# Fitting a nanobody to a charged surface of a DUF7768 protein

A surface made of charged side chains and exposed backbone is already well served by water. A binder has to replace the hydrogen bonds it displaces and accommodate charges of both signs, with little nonpolar area to offset the cost. A site on a DUF7768 domain-containing protein posed this problem to a nanobody.

Target sequence: MHISKFNAEGYPDPTAAEALENIIREEIAKGRKPCVFICSPYAGDIKRNTINAKRYLKFAVNESAIPFAPHLLYPQVLDDSDPVQRRLGLFFGMVWLCKCDELWVFGSNISPGMAAEIDKAKRRHIPIRYFTENCDEVERI

Starting nanobody sequence: QLQLVESGGGLVQAGGSMRLSCAASRNINGGLAGWHRQAPGKQRELVAKISGDDLTYADSVKGRFTISRDNTKNTVYLQMNSLKVEDTAVYYCAALDSETEEAYWGQGTQVTVSS

A model of the two together, with the target as the first chain:
């Protein structure tokens, strides 16, 4: 999304720059989109759980949220089979959870890691929403 | 607390084969488990890991080593073929407790490859 402030002849185009500024003001005026922490399984069947987590991220984007799934990010740079590095990645996830506006929990099988995230969200009064694996919102589990 | 006990290490000639075993005291089935190694004066490095059916190998061992598990025995294996002197290291098992998802190391087993 590169926007040139020059027209086709290379001269400044105040109308294009003005239009861009108006678009930005309109996005700001729509209000702040919520930052949501994606809570779903990772350990176990990592391949299937990663595919599902990507679907949950896309669902959250389509719901006009700003999603974050640290269990998709940190295993790319930390070795989960190393107990020290695993603990570090889990800690990073908790720090990021505390900076999110909401926790979105996917699936009915709540792993120990998910339970810890849910408990942390409850203690921090972070709103929690629950979804099925098909991204249908449900009442609390 | 999950305890991991490695076995099967020892002395082997270059080009030979060896199989390491890692027996767990609690359920580790379906979870993340792996083998790391630490050569003298070097940092511990990943050799292979398994989670569910997903397998990962370090480039230095691809095609020579095979990680597997026997879920009925709570045991993870490392089959090492075509061993090289540079494979000499202490090999450590790591695994997650299936009930707590906490990770643990084993005590290690020495593998020495002689030329």
């Amino acid at each position: 999304m590169h926007i040139s402030k020059f027209n086709a002849e290379g001269y400044p185009d105040p109308t294009a720059a003005e239009a861009l500024e108006n678009i930005i003001r309109e996005e700001i005026a729509k209000g702040r989109k919520p930052c949501v922490f994606i809570c779903s399984p990772y350990a176990g069947d990592i391949k299937r759980n990663t595919i599902n987590a990507k679907r949950y991220l896309k669902f959250a984007v389509n719901e006009s949220a700003i999603p974050f799934a640290p269990h998709l990010l940190y295993p790319q740079v930390l070795d989960d089979s190393d107990p020290v590095q695993r603990r570090l990645g889990l800690f990073f996830g908790m720090v990021w959870l505390c900076k999110c506006d909401e926790l979105w929990v996917f699936g009915s099988n709540i792993s120990p890691g998910m339970a810890a995230e849910i408990d942390k969200a409850k203690r921090r009064h972070i709103p929690i929403r629950y979804f099925t694996e098909n991204c249908d919102e449900v009442e609390r589990i | 607390q999950l305890q991991l006990v490695e076995s099967g290490g020892g002395l082997v000639q270059a080009g030979g084969s060896m199989r390491l075993s890692c027996a767990a005291s609690r359920n580790i089935n379906g979870g993340l488990a792996g083998w790391h190694r630490q050569a003298p004066g070097k940092q511990r490095e990943l050799v292979a890991k398994i989670s569910g059916d997903d397998l990962t190998y370090a480039d230095s061992v691809k095609g020579r080593f095979t990680i597997s598990r026997d879920n009925t025995k709570n045991t993870v294996y490392l089959q090492m073929n075509s061993l090289k002197v540079e494979d000499t290291a202490v090999y450590y098992c790591a695994a997650l407790d299936s009930e707590t998802e906490e990770a643990y190391w084993g005590q290690g087993t020495q593998v020495t490859v002689s030329s």

Residues were numbered sequentially along each chain, without an antibody numbering scheme. The target site included a loop from Y42 to D45, followed by helical I46 and K47, and an acidic loop from D79 to D82. Further helical residues, among them P83, R86, R87, P112 and G113, completed it.

All structures and effects on binding described here were computed rather than measured. Each variant was made from the best design so far and compared with it.

## E101M

E101M, in CDR3, was predicted to destabilize the complex severely. The binder's glutamate had rested against target P112 and hydrogen-bonded to the backbone of G113, while its own backbone bonded to R86. Methionine has a similar reach but no comparable polar tip, which may have mattered here. The variant had no reliable pose, and the starting design was kept.

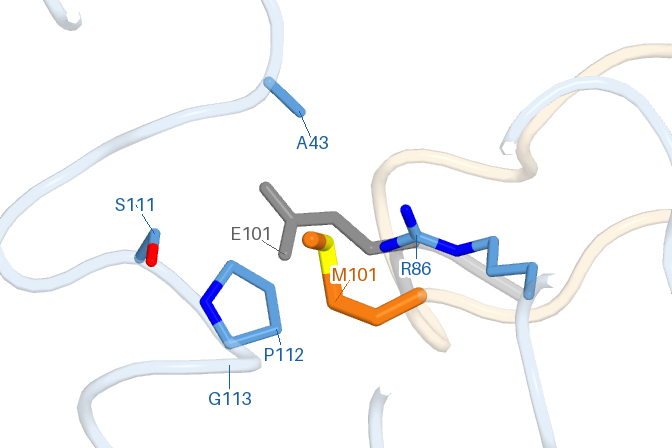
E101M is overlaid on the earlier pose near target R86, P112 and G113, with the old side chain gray, the new one orange and target residues blue. These views use one predicted model apiece and draw its polar contacts as dashes; the text counts only contacts that most of the models share.

## K49G

With K49G, in CDR2, predicted affinity fell steeply. The lysine had formed a salt bridge with target D79 and lain against S81. Glycine removed both the charge and the side chain that carried it to the acidic loop, probably depriving the binder of an anchor. No dependable binding mode emerged, and lysine stayed.

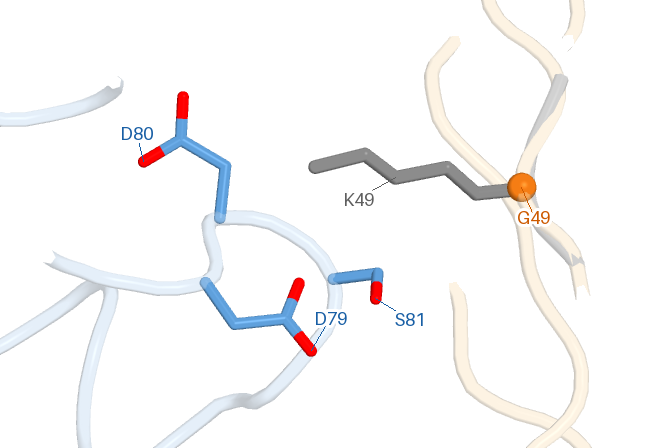
K49G is placed on the earlier pose beside target D79, D80 and S81.

## L32S

L32S, in CDR1, was predicted to boost binding greatly. Leucine had pressed a hydrocarbon group against target D80 and S81, whereas serine hydrogen-bonded to D80. A small hydroxyl-bearing side chain plausibly suited this spot because it could compensate the carboxylate for lost water.

The pose also shifted. Binder D53 gained a salt bridge with target K47, and binder A94 and A103 settled against target S81. Binder H36, S51 and D54 lost their packing against target S81, I46 and K47, respectively. The benefit may therefore have reflected the whole rearrangement. This variant became the best design so far.

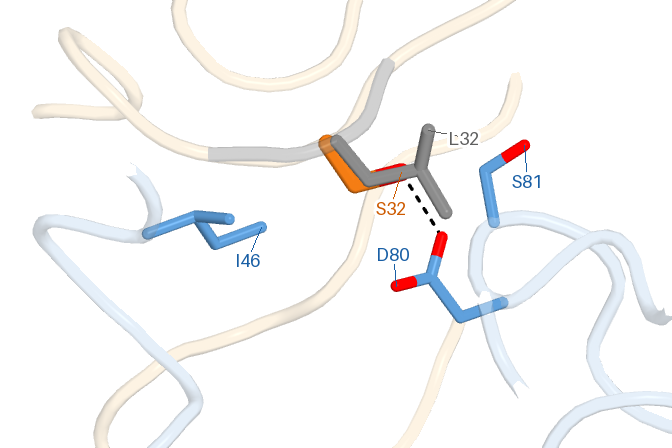
L32S is shown with target I46, D80 and S81, the old binder superimposed on the new pose.

## K49W

K49W made the modelled interaction much weaker. In the shifted pose, the CDR2 lysine had formed salt bridges with both D79 and D80 of the target. A bulky, neutral indole could not reproduce that pairing, which suggested that extra surface was no substitute for charge. The variant could not be placed with confidence and was dropped.

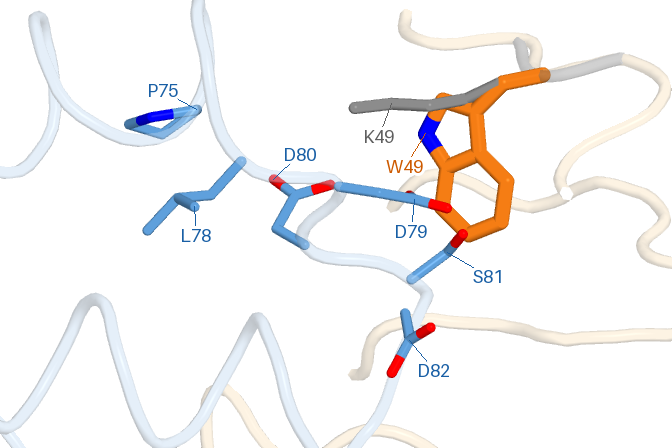
K49W is overlaid on the earlier pose near target P75 and L78 through D82.

## L96V

Predicted affinity fell with L96V, in CDR3. Leucine had reached target Y42, A43 and R86, but valine kept only the contact with R86. Binder A103 also lost its packing against target S81 and R86. Valine is shorter and branches closer to the backbone, so it apparently could not span the same space. Leucine was retained.

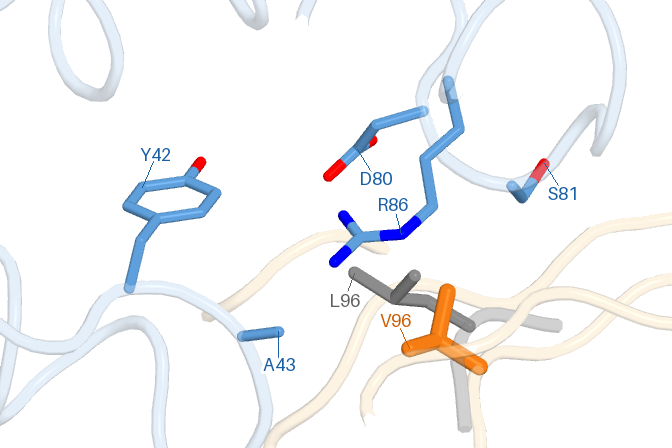
L96V is shown among target Y42, A43, D80, S81 and R86.

## S32R, D53Q and S98G

Together, S32R in CDR1, D53Q in CDR2 and S98G in CDR3 were predicted to diminish binding sharply. Binder S32 had hydrogen-bonded to target D80, binder D53 had paired with target K47, and binder S98 had touched target A43.

Arginine may have been too large despite its complementary charge, while glutamine gave up a salt bridge and glycine a side chain. With no trustworthy pose and all the mutations made at once, the cause could not be assigned. None was carried forward.

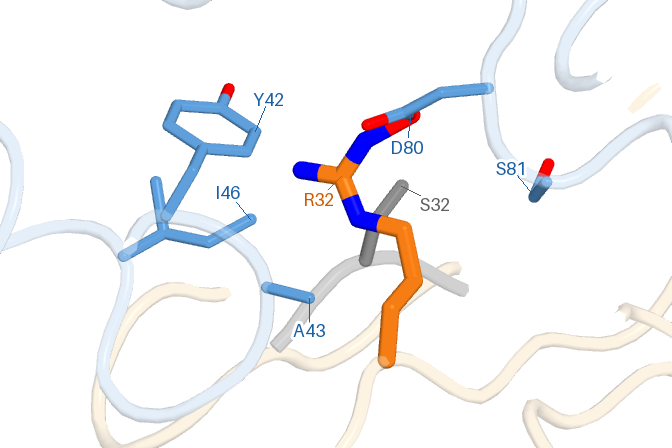
S32R is shown near target Y42, A43, I46, D80 and S81.

## K49H

K49H was predicted to destabilize the complex greatly. Histidine is shorter than lysine and mostly uncharged near neutral pH, so it was unlikely to sustain the salt bridges from CDR2 to target D79 and D80. Like glycine and tryptophan, it left the pose uncertain, pointing to a need for a positive charge on a long tether. The binder kept K49.

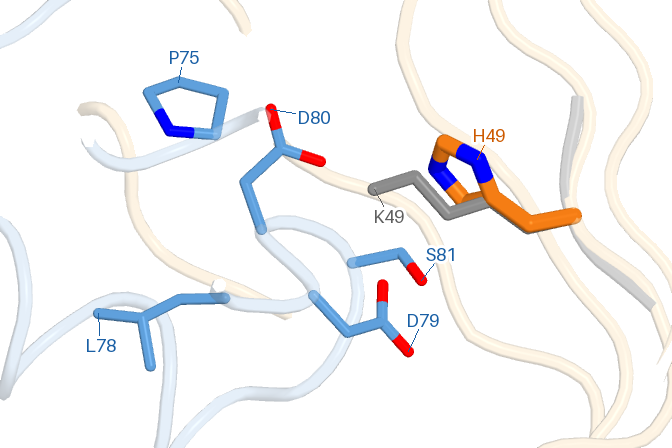
K49H is set on the earlier pose beside target L78, D79, D80 and S81.

## G31H

The modelled interaction became far weaker with G31H, in CDR1. Glycine had made a main-chain hydrogen bond to the backbone of target G44. An imidazole ring may have hindered that close approach or altered the loop's shape, though no reliable pose was available to show it. The mutation was discarded.

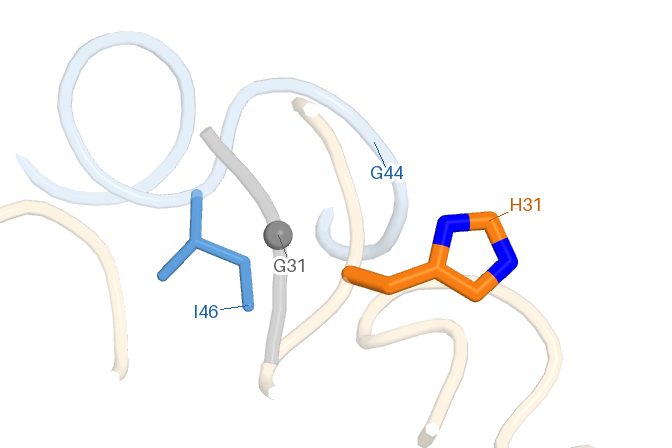
G31H is superimposed on the earlier pose next to target G44 and I46.

## L96K

L96K caused a large fall in predicted affinity. The CDR3 leucine had fitted against target Y42, A43 and R86. Lysine exchanged its branched nonpolar end for a positive charge, probably an unfavorable one so near the arginine. The complex lacked a well-defined arrangement, and leucine remained.

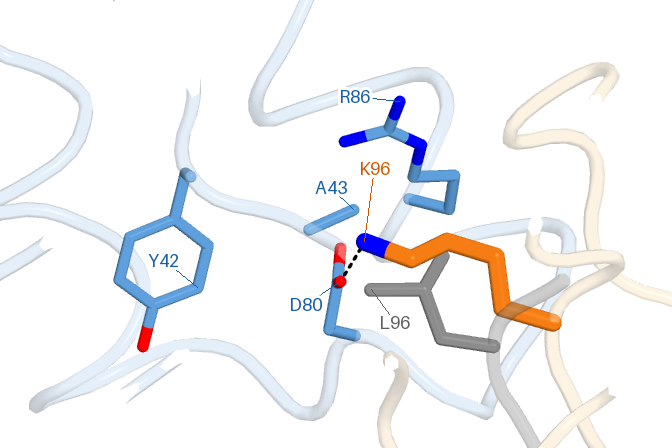
L96K is shown with target Y42, A43, D80 and R86.

## G30F, G31D and E99A

The combination of G30F and G31D in CDR1 with E99A in CDR3 was predicted to stabilize the complex. Binder G30 and G31 had made backbone-to-backbone hydrogen bonds with target I46 and G44, respectively. The new D31 lay against target D45 and I46 and hydrogen-bonded to their backbone. Binder F30 had no persistent target contact, and position 99 only grazed target P112 before and after.

Aspartate is a good acceptor for backbone NH groups near the start of a helix, which may have outweighed the nearby like charge of target D45. The comparison did not isolate any one mutation, however. All three were carried forward in the best design so far.

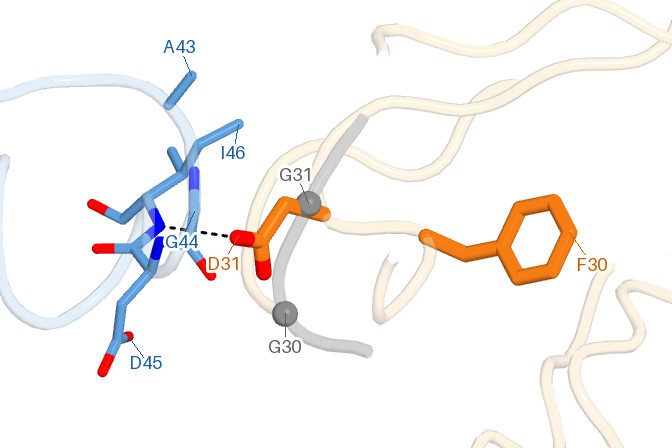
G31D and G30F are shown beside target A43, G44, D45 and I46.

## A95P

A95P, in CDR3, was predicted to diminish binding severely. Alanine had only brushed target S81, so lost contact hardly explained the result. Proline restricts the backbone and removes its NH group, and it may have distorted the base of the loop beside binder L96. No convincing pose was found, and alanine stayed.

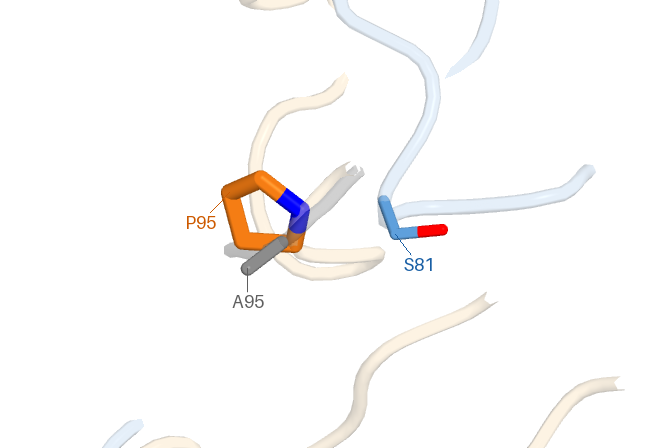
A95P is overlaid on the earlier pose near target S81.

## E101M with S32, F30, D31 and A99

In this background, E101M made the modelled interaction much weaker, as it had in the starting design. The CDR3 glutamate had still engaged target R86, P112 and G113, and methionine again left the binding mode unresolved. The repetition supported a preference for a hydrogen-bonding side chain here. The variant was set aside.

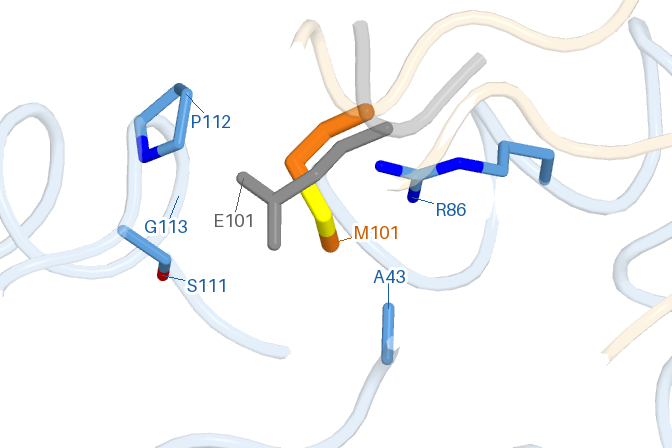
E101M is shown among target A43, R86, S111, P112 and G113.

## S32L, G52A and D54T

With S32L in CDR1 and G52A and D54T in CDR2, predicted affinity fell. Leucine traded the hydrogen bond to target D80 for packing against I46, D80 and S81. Binder A52 met target I46 and K47 more fully than glycine had, while position 54 had no lasting contact in either form.

Elsewhere, binder K49 lost its salt bridge to target D80 and its packing against D79, and binder D31 no longer rested on target D45. The earlier L32S result made leucine the likeliest cause, although the other mutations may have contributed. None was kept.

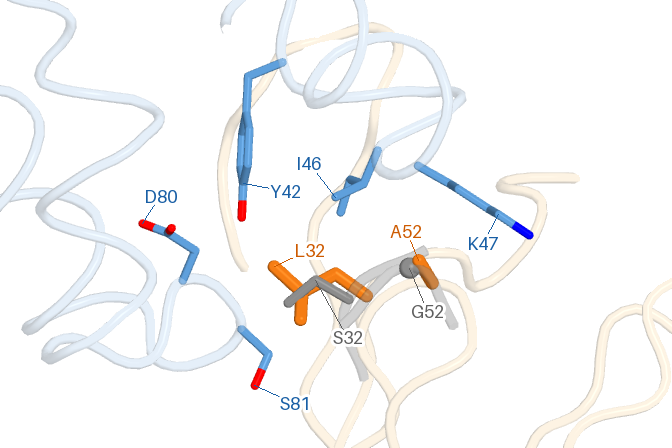
S32L and G52A are shown with target Y42, I46, K47, D80 and S81.

## A95S, L96D and S98F

The CDR3 mutations A95S, L96D and S98F were together predicted to destabilize the complex markedly. Binder L96 had lain against target A43 and R86, binder S98 had also met A43, and binder A95 had skimmed target S81. Aspartate might have paired with R86 but sacrificed nonpolar surface, and phenylalanine may have crowded A43. The pose was too uncertain to test either idea, and the set was rejected.

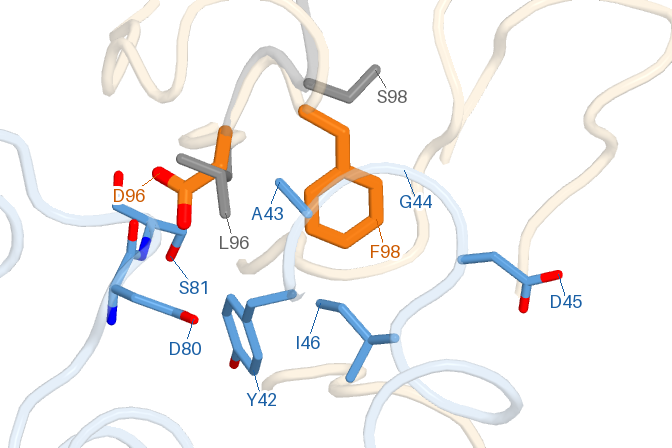
L96D and S98F are placed on the earlier pose near target Y42 through I46, D80 and S81.

## E101N

Predicted affinity rose with E101N, in CDR3. Asparagine preserved the backbone hydrogen bond to target R86 and added a bond to the same residue. It rested against target G113, giving up the glutamate's hydrogen bond there and its contact with P112. Binder L96 also gained packing against target D80.

A negative charge was evidently unnecessary at this position. Methionine had been neutral too, so the difference probably lay in the short amide's ability to form hydrogen bonds. This variant became the best design so far.

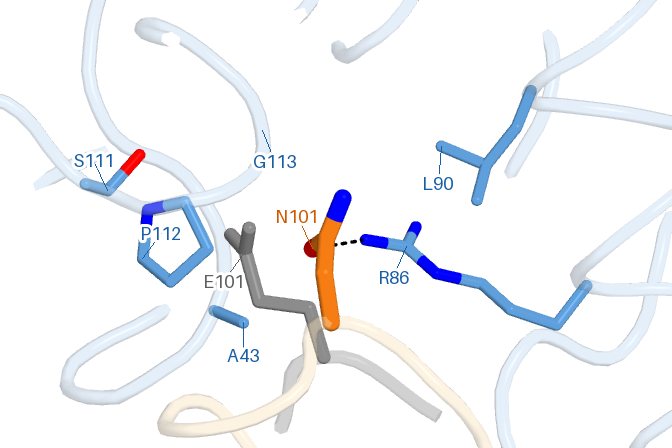
E101N is shown near target R86, L90, P112 and G113.

## F30G

F30G, in CDR1, was predicted to diminish binding greatly. Phenylalanine had made no consistent contact with the target, yet its removal left no reliable pose, so the contacts did not explain the result. Glycine had been tolerated here before D31, A99 and N101 were introduced. One possibility was that the less flexible phenylalanine helped hold the loop in the shape that binder D31 required. F30 was retained.

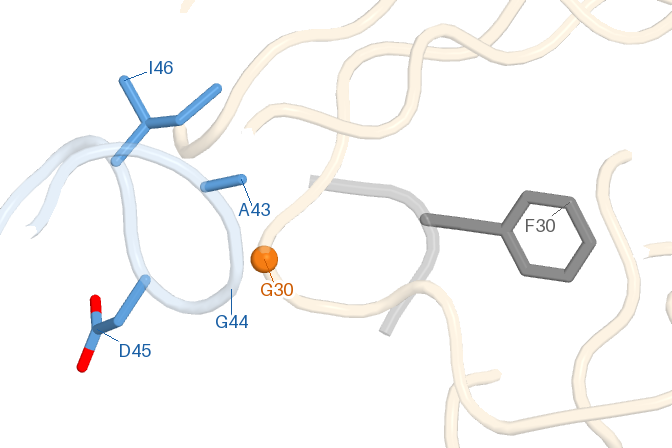
F30G is overlaid on the earlier pose beside target A43, G44, D45 and I46.

## The design with L32S, G30F, G31D, E99A and E101N

The best design overall carried these five mutations. Its modelled interaction was far stronger than that of the starting design, and its interface was predicted with confidence.

Final nanobody sequence: QLQLVESGGGLVQAGGSMRLSCAASRNINFDSAGWHRQAPGKQRELVAKISGDDLTYADSVKGRFTISRDNTKNTVYLQMNSLKVEDTAVYYCAALDSATNEAYWGQGTQVTVSS

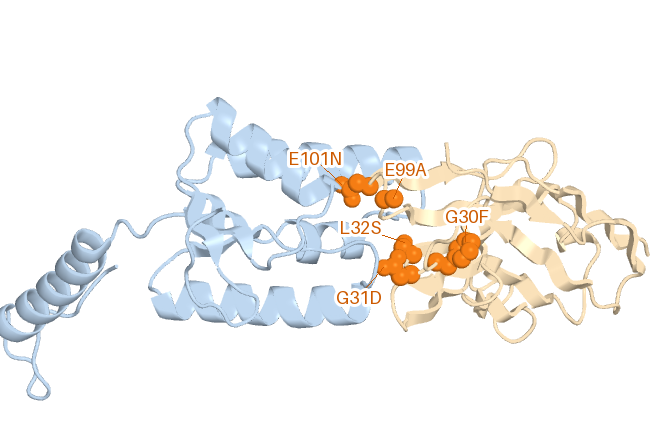
The whole final complex is shown with the target pale blue, the binder pale orange and the side chains that differ from the start as orange spheres.

## What the predictions favored

At the target's acidic loop, the predictions favored a long cation at binder position 49 and a small hydrogen-bond donor at 32. Lysine paired with target D79 and D80, and serine bonded to D80. Along the target backbone from G44 to I46, they favored binder D31 accompanied by F30, whose role appeared indirect. Around target R86, they favored the nonpolar reach of leucine at binder position 96 and a short polar amide at 101.

Other contacts supported the final model without being tested individually. Binder D53 and E102 formed salt bridges with target K47 and R87, respectively. In the framework, binder H36 hydrogen-bonded to target D79, and binder W105 lay against target D82 and P83.

The changes to avoid in the binder, according to the predictions, were removing the charge at 49, placing leucine at 32, shortening or charging the side chain at 96, and putting methionine at 101. Histidine at 31, proline at 95 and glycine at 30 beside D31 were also disfavored, probably through their effects on loop shape or fit. Overall, the models favored polar groups matched to their partners in both length and chemistry, with leucine filling the space between target A43 and R86.